Side-chain changes in a minibinder against the toxin CcdB

The target was CcdB, a toxin from Gammaproteobacteria that poisons DNA gyrase. The site combined loops and short stretches of strand with the helix and tail at the toxin's C-terminus.

The target sequence was: MQYHAYRNGSNSKEYPYLIDVQSDLIDLLETRMVIPLVPLAYAQHQVPVRISPIIDIEGDSFILMTSEMASVPLSILKEQICSVENQRQVIKDAVDFLFDGF

The starting binder, 91 residues long, was: MSENEKRLIELLKEMFDELERNGHDPSNIDRNSRLYKIMEEIGHVRLDQFKEGGLAAEVRRLLRKLKREYPLFAQFLMIVIVEVRQARRAQ

Predicted starting complex, target first:
Amino acid sequence: MQYHAYRNGSNSKEYPYLIDVQSDLIDLLETRMVIPLVPLAYAQHQVPVRISPIIDIEGDSFILMTSEMASVPLSILKEQICSVENQRQVIKDAVDFLFDGF
Amino acid sequence: MSENEKRLIELLKEMFDELERNGHDPSNIDRNSRLYKIMEEIGHVRLDQFKEGGLAAEVRRLLRKLKREYPLFAQFLMIVIVEVRQARRAQ
Repeated sequence: MQYHAYRNGSNSKEYPYLIDVQSDLIDLLETRMVIPLVPLAYAQHQVPVRISPIIDIEGDSFILMTSEMASVPLSILKEQICSVENQRQVIKDAVDFLFDGF
Repeated sequence: MSENEKRLIELLKEMFDELERNGHDPSNIDRNSRLYKIMEEIGHVRLDQFKEGGLAAEVRRLLRKLKREYPLFAQFLMIVIVEVRQARRAQ
């Protein structure tokens, strides 16, 4: 579901959470387009602020790794954590910036 | 303007022609369609360097037009680009 955070079912320690950014009007049956989150505590040097904004999940801060956007199987999106619709404009701006930089 | 940017402009214009001439359903796009093939070709264009100042003005104009006139197809194009690039990295 668009603008919802999921626990990463691939068991990645680098990317504990994934944000679904695909319109719910686009159904590809077996996959969704997602952006991974990296805990802010693990963030290193020179991440561009506009393309990699900070996203809050249940009181913790993460970096939205927009340039690492990926198509993933539905099987890794089984555990829905929360909605991030209250932060949709920040996410949309990062995605638009990536699209314009194509 | 680079040859890759010229090719991208040609493909984007061809995509607009296809969208304007034919009805396409963004909720059920045929992977064998001409539209899908054009989008895959766009994904294969190597734009190896995005610098400050970015893409040629014509490319940006066409991408903004796509977002404005065909917002669901703009997202679908981004999905196809991501999938093409994922497949290349997996090799």

All structures and outcomes here were predicted by computation, and none was measured in an experiment.

The binder's fourth helix lay across the site, from the target loop around I26, past M33, to A70 and S71. Its second and third helices met the target's C-terminal end, around F99 and F102. Each mutant of the binder was made from the best design so far and compared with it.

The first mutant was L72->A + R85->M, both in the fourth helix. L72 rested against target L25 and I26, while R85 grazed target F102. The predicted effect was strongly negative. No reliable bound arrangement emerged. Alanine may have left the hydrophobic loop residues uncovered, but the two mutations could not be judged separately.

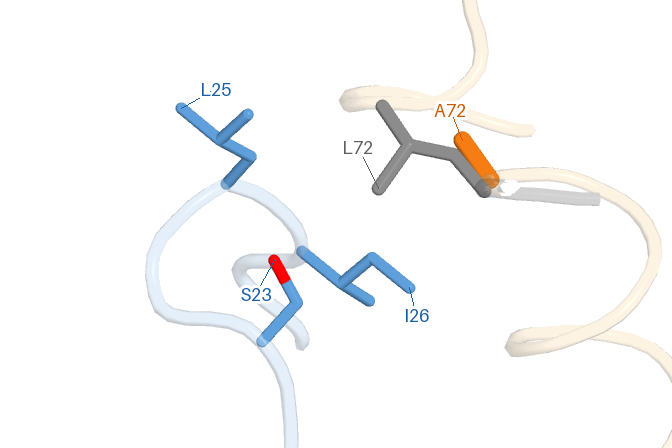
L72->A is laid onto the earlier pose, with the old side chain gray, the new one orange, and target S23, L25 and I26 blue. In every panel, a dashed line is a polar contact in that particular model; the discussion ignores those that don't recur across predictions.

In F50->V + V82->I, the second-helix F50 had touched target G101 and F102, and the fourth-helix V82 had sat against target M69 and A70. The modelled interaction got much weaker, and the binder could not be placed with confidence. Crowding by isoleucine's extra carbon and loss of the aromatic ring were both possible causes.

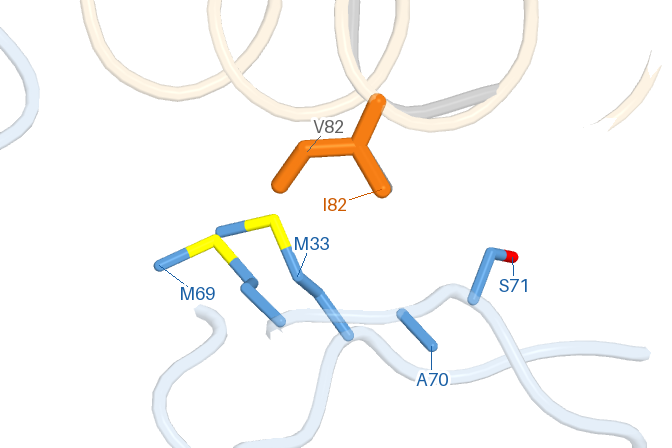
V82->I is superimposed on the earlier pose beside target M33, M69, A70 and S71.

L72->Q + Q86->S changed both ends of the fourth helix. L72 had covered target L25 and I26, while Q86 had met target A70 and S71 and hydrogen-bonded to the latter's backbone. The pair was predicted to be very damaging, leaving no trustworthy pose. Glutamine may have been too polar for the hydrophobic patch, or serine too short to reach the backbone.

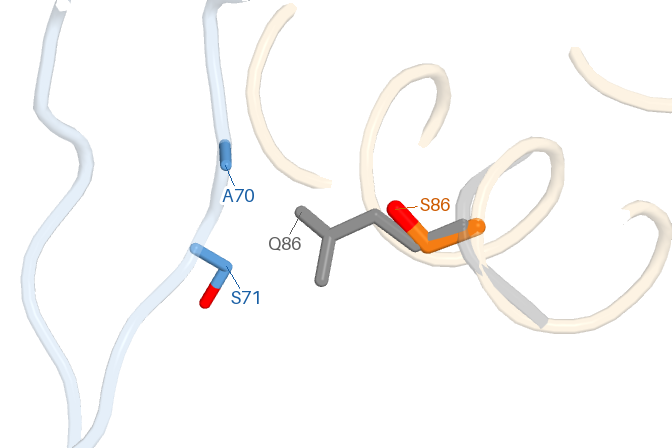
Q86->S is overlaid on the earlier pose near target A70 and S71.

F76->I replaced a fourth-helix ring that leaned on target I26. The predicted effect was positive, and this became the best design so far. Isoleucine kept that contact, and a binder loop joined in: P26 and S27 formed backbone-to-backbone hydrogen bonds with target D27 and L25, respectively, and binder I29 met target L28. Some packing was lost, including binder I42 against target F102. The smaller side chain probably let the two loops approach each other.

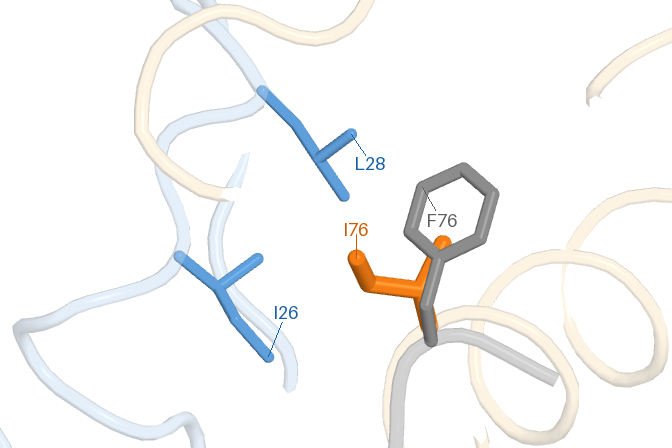
F76->I is shown with target I26 and L28.

Next came Q75->Y + V82->I. Q75, in the fourth helix, hydrogen-bonded to the backbone of target V21 and S23 while nestling among target Q22, I26 and M33; V82 touched target M69 and A70. This mutant was predicted to weaken binding greatly and gave no dependable complex. Tyrosine probably could not fit where the amide had, although V82->I, present in an earlier unfavorable pair, was also suspect.

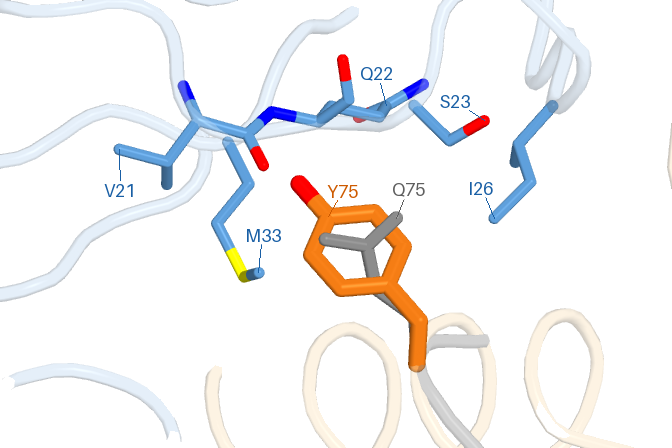
Q75->Y is placed on the earlier pose among target V21, Q22, S23, I26 and M33.

S27->K + R85->K altered the loop serine bonded to the backbone of target L25 and the arginine that brushed target F102. The modelled interaction got stronger, and both mutations were carried forward. K27 now lay against target L25, K85 just reached target S67, and binder R46 gained a hydrogen bond to the target G101 backbone and contact with F102. Lysine's long hydrocarbon stem may have suited the leucine, but neither mutation was tested alone.

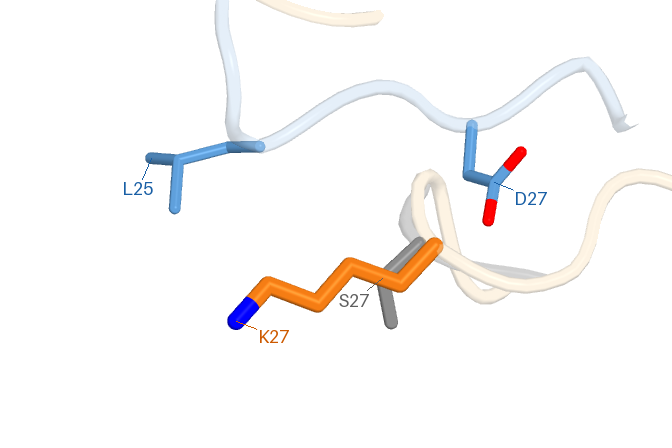
S27->K appears beside target L25 and D27.

In L63->Y + V82->A, the third-helix L63 had touched target F99 and F102, and V82 had touched target M69 and A70. The predicted effect was sharply negative. With no credible pose, the reasons stayed speculative: tyrosine might have crowded the target's rings, or alanine might have left a gap.

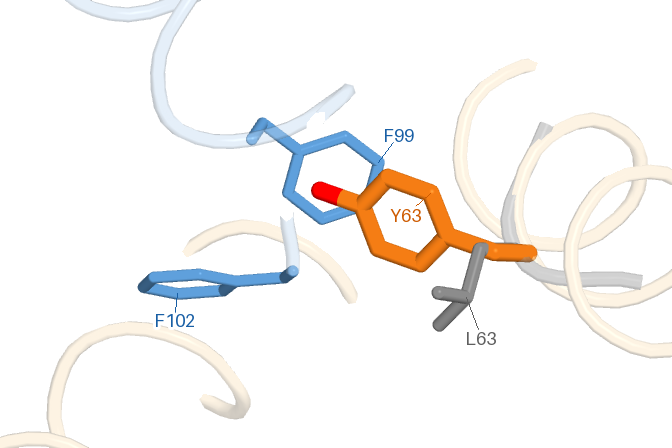
L63->Y is laid over the earlier pose next to target F99 and F102.

A74->M + I79->V changed two fourth-helix residues, A74 against target F99 and I79 against target Q22, L28 and M33. Binding was predicted to weaken markedly. M74 found no stable partner, V79 lost target Q22, and binder R46 and L63 lost contacts with the target's C-terminal end. Methionine may have been too large for alanine's place, pushing that end away, though the shorter valine could have contributed.

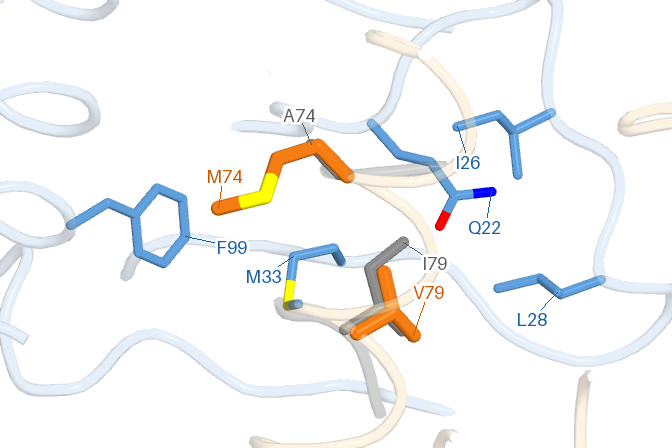
A74->M + I79->V is shown with target Q22, I26, L28, M33 and F99.

L72->V + I79->M varied the leucine on target L25 and I26 and the isoleucine on target Q22, L28 and M33. The modelled interaction got weaker. V72 kept its partners, M79 traded target L28 for I26, and binder Q75 lost its hydrogen bond to target V21. The altered shapes plausibly disturbed the glutamine lying between them.

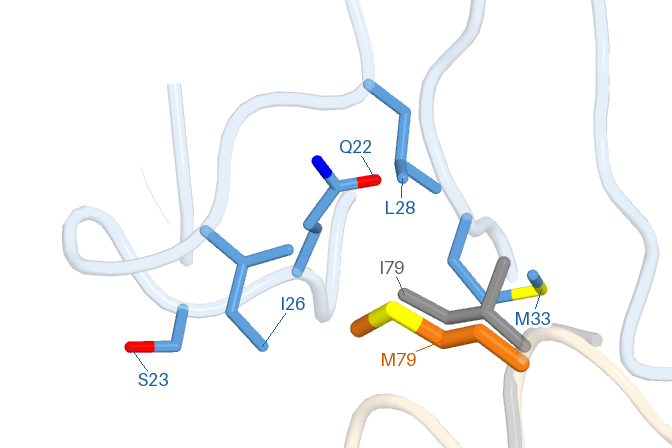
I79->M is drawn among target Q22, S23, I26, L28 and M33.

A74->V, made alone, changed the alanine touching target F99. It was predicted to be highly damaging. Valine still touched that ring, and binder R46 lost its hydrogen bond to target G101. These contacts hardly explained so large an effect, but space at this position may have been very tight.

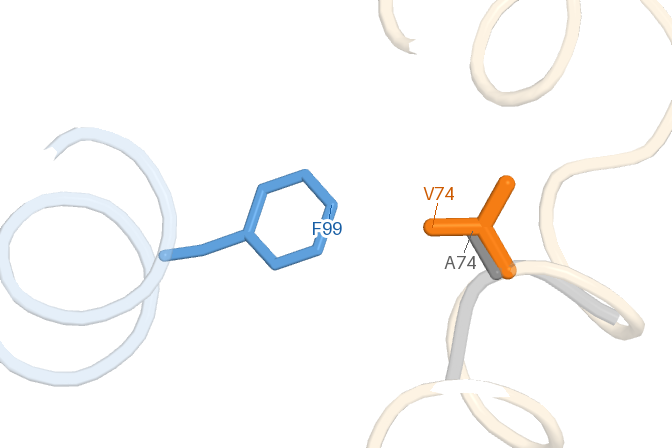
A74->V is seen next to target F99.

I81->Y replaced a fourth-helix isoleucine lying against target F102. It was predicted to be tolerated, with about the same outcome, and was not carried forward. Tyrosine kept the contact, while binder M78 lost target V95. The position seemed to have room for a ring without profiting from one.

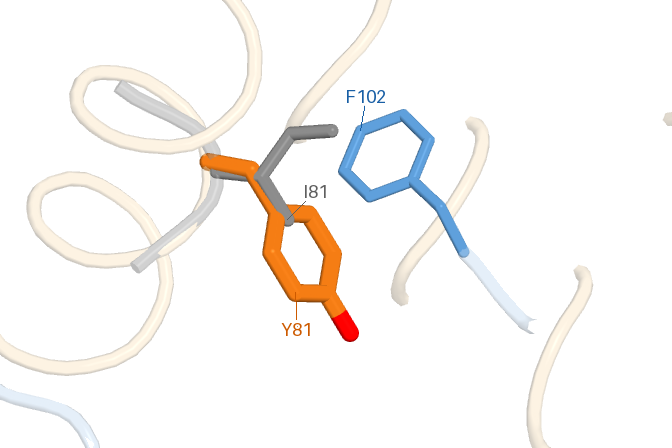
I81->Y is shown beside target F102.

In R46->Q + I76->F, the second-helix R46 had hydrogen-bonded to the backbone of target G101 and F102 and rested on the latter, while I76 had touched target I26. The modelled interaction became far weaker. Q46 made no lasting contact, F76 shifted to target L28, and binder I29 lost that same residue, although binder K67 gained a salt bridge to target D100. Both mutations probably mattered, since glutamine lacks arginine's reach and charge, and phenylalanine had already ranked below isoleucine here.

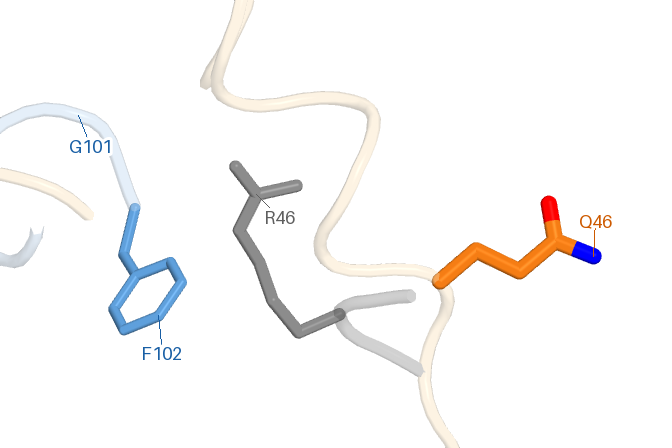
R46->Q appears with target G101 and F102.

Q75->N shortened the glutamine that bonded to the backbone of target V21 and S23. The predicted effect was large and negative. Asparagine retained only a contact with target I26. With one carbon fewer, the same amide apparently could not reach the backbone.

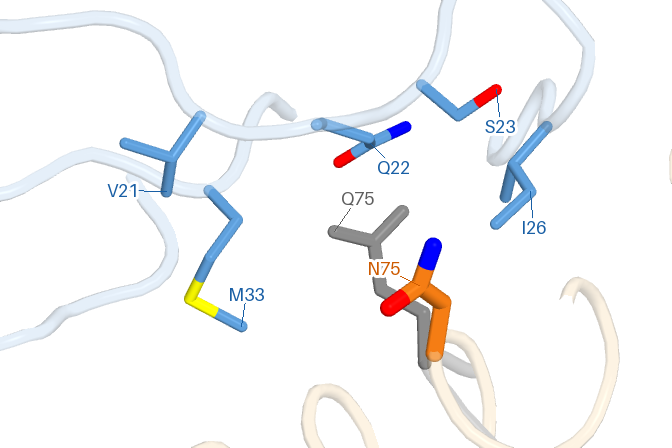
Q75->N is drawn with target V21, Q22, S23, I26 and M33.

F50->M + M78->L paired a phenylalanine that by then had no consistent target contact with a fourth-helix methionine touching target M33, M69, V95, F99 and F102. The combination was predicted to be advantageous, and both mutations were kept. L78 held target M33, M69 and F99, and M50 skimmed target G101. Binder R46 moved its hydrogen bonds to the backbone of target L98 and F99, and binder K67 gained a salt bridge to target D100. The more compact leucine may have let the target helix settle closer, though its share of the gain was not isolated.

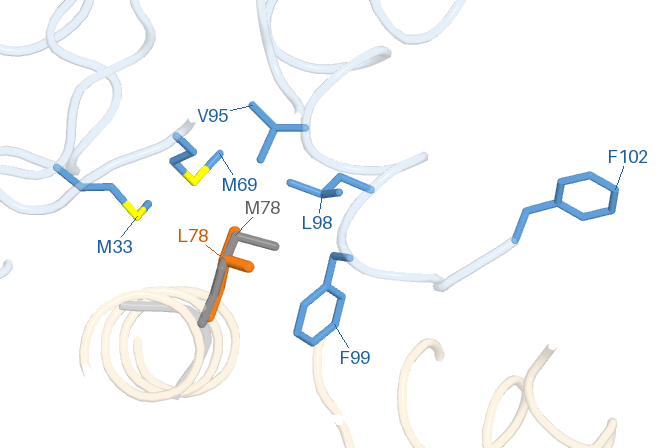
M78->L is shown among target M33, M69, V95, L98, F99 and F102.

A74->W put tryptophan in place of the alanine against target F99. This was predicted to weaken binding severely. Tryptophan touched the same ring, but binder K67 lost contact with it, and binder R46 lost its backbone hydrogen bonds. As with methionine and valine, added bulk seemed to hold the target's C-terminal end away.

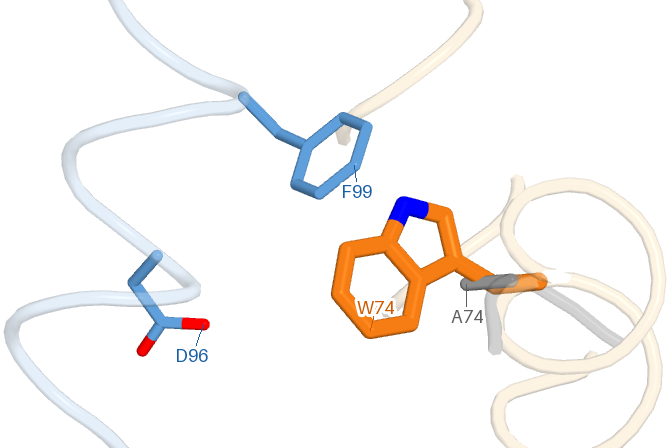
A74->W appears near target D96 and F99.

R46->F exchanged the arginine bonded to the backbone of target L98 and F99. The modelled interaction weakened. F46 lay against target F102 and binder R60 bonded to that residue's backbone, but binder L77 and L78 lost target F99. Aromatic packing apparently did not make up for arginine's hydrogen bonds.

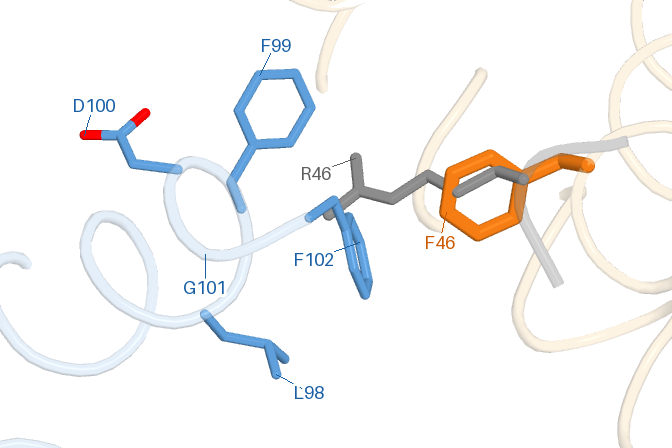
R46->F is shown alongside target L98, F99, D100, G101 and F102.

Q75->E put an acid in place of the amide bonded to the backbone of target V21 and S23. Its predicted effect was negative. Glutamate kept the bond to target S23 but lost the one to V21, and binder R46 lost its backbone bonds too. Glutamate has glutamine's length but cannot donate a hydrogen bond when charged, which likely explained the partial fit.

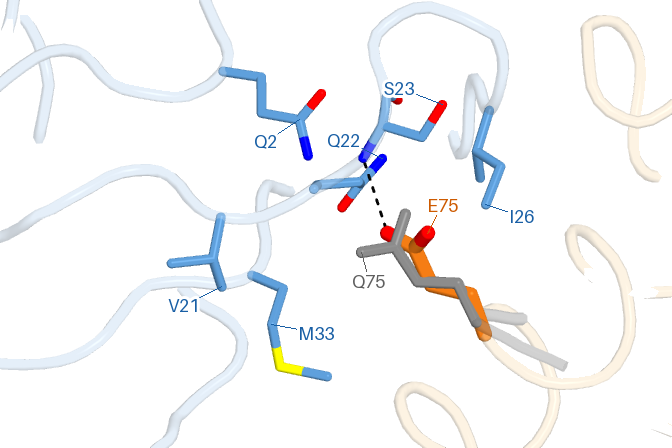
Q75->E is drawn among target Q2, V21, Q22, S23, I26 and M33.

In I76->M + L78->V, I76 had touched target I26, and L78 had touched target M33, M69 and F99. The mutant was predicted to be very damaging. M76 kept its partner, but V78 lost target M69, binder I29 lost target L28, and binder R46 lost its hydrogen bonds. Binder K67 also came near the like-charged target K92. Valine may have been too short, and methionine may have displaced the binder loop.

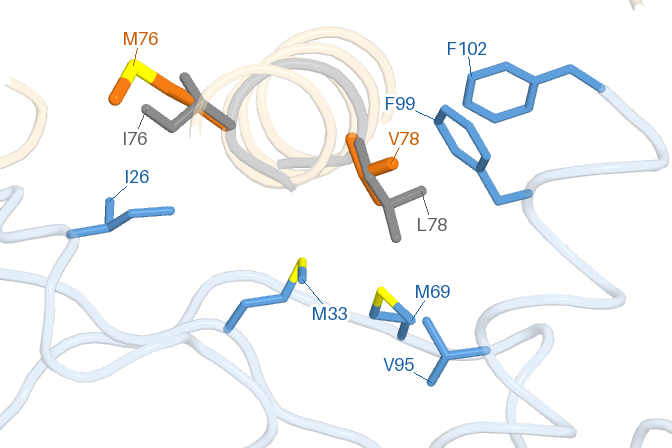
I76->M + L78->V is shown with target I26, M33, M69, V95, F99 and F102.

The best design overall carried S27->K + F50->M + F76->I + M78->L + R85->K. Its modelled interaction was far stronger than that of the starting binder, and its interface was predicted with confidence.

Its sequence was: MSENEKRLIELLKEMFDELERNGHDPKNIDRNSRLYKIMEEIGHVRLDQMKEGGLAAEVRRLLRKLKREYPLFAQILLIVIVEVKQARRAQ

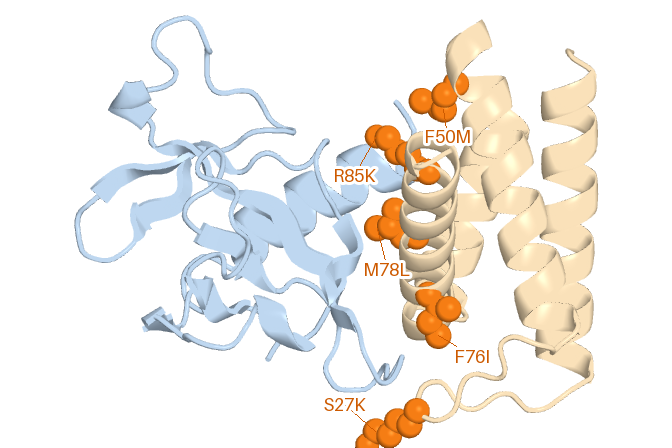
The whole final complex is shown with the target pale blue, the binder pale orange, and the side chains that differ from the start as orange spheres.

Against this target, the predictions favored a helix with closely fitted, medium-sized hydrophobic side chains. Binder L72 and I76 covered the target loop at L25 and I26, binder L78 and I79 gathered around target M33, and binder V82 met target M69 and A70. Of these, only position 76 was changed alone, so the preference for isoleucine over phenylalanine was the clearest. It came with the binder loop at 26 to 29 lying along the target loop.

The predictions also favored polar side chains able to reach and donate to the target's backbone: glutamine at binder position 75 for target V21 and S23, and arginine at binder position 46 for target L98 and F99. Around these, binder K67 paired with target D96 and D100, and binder E83 and Q86 bonded to target S71, though their separate contributions were not tested.

Binder position 81 accepted a ring, whereas position 74, facing target F99, did best as alanine. The predictions argued against added bulk at 74, a shorter or acidic residue at 75, and phenylalanine at 46 or 76. Less certainly, because those mutations came in pairs, they also argued against trimming binder L72, L78 or I79, or resizing binder V82.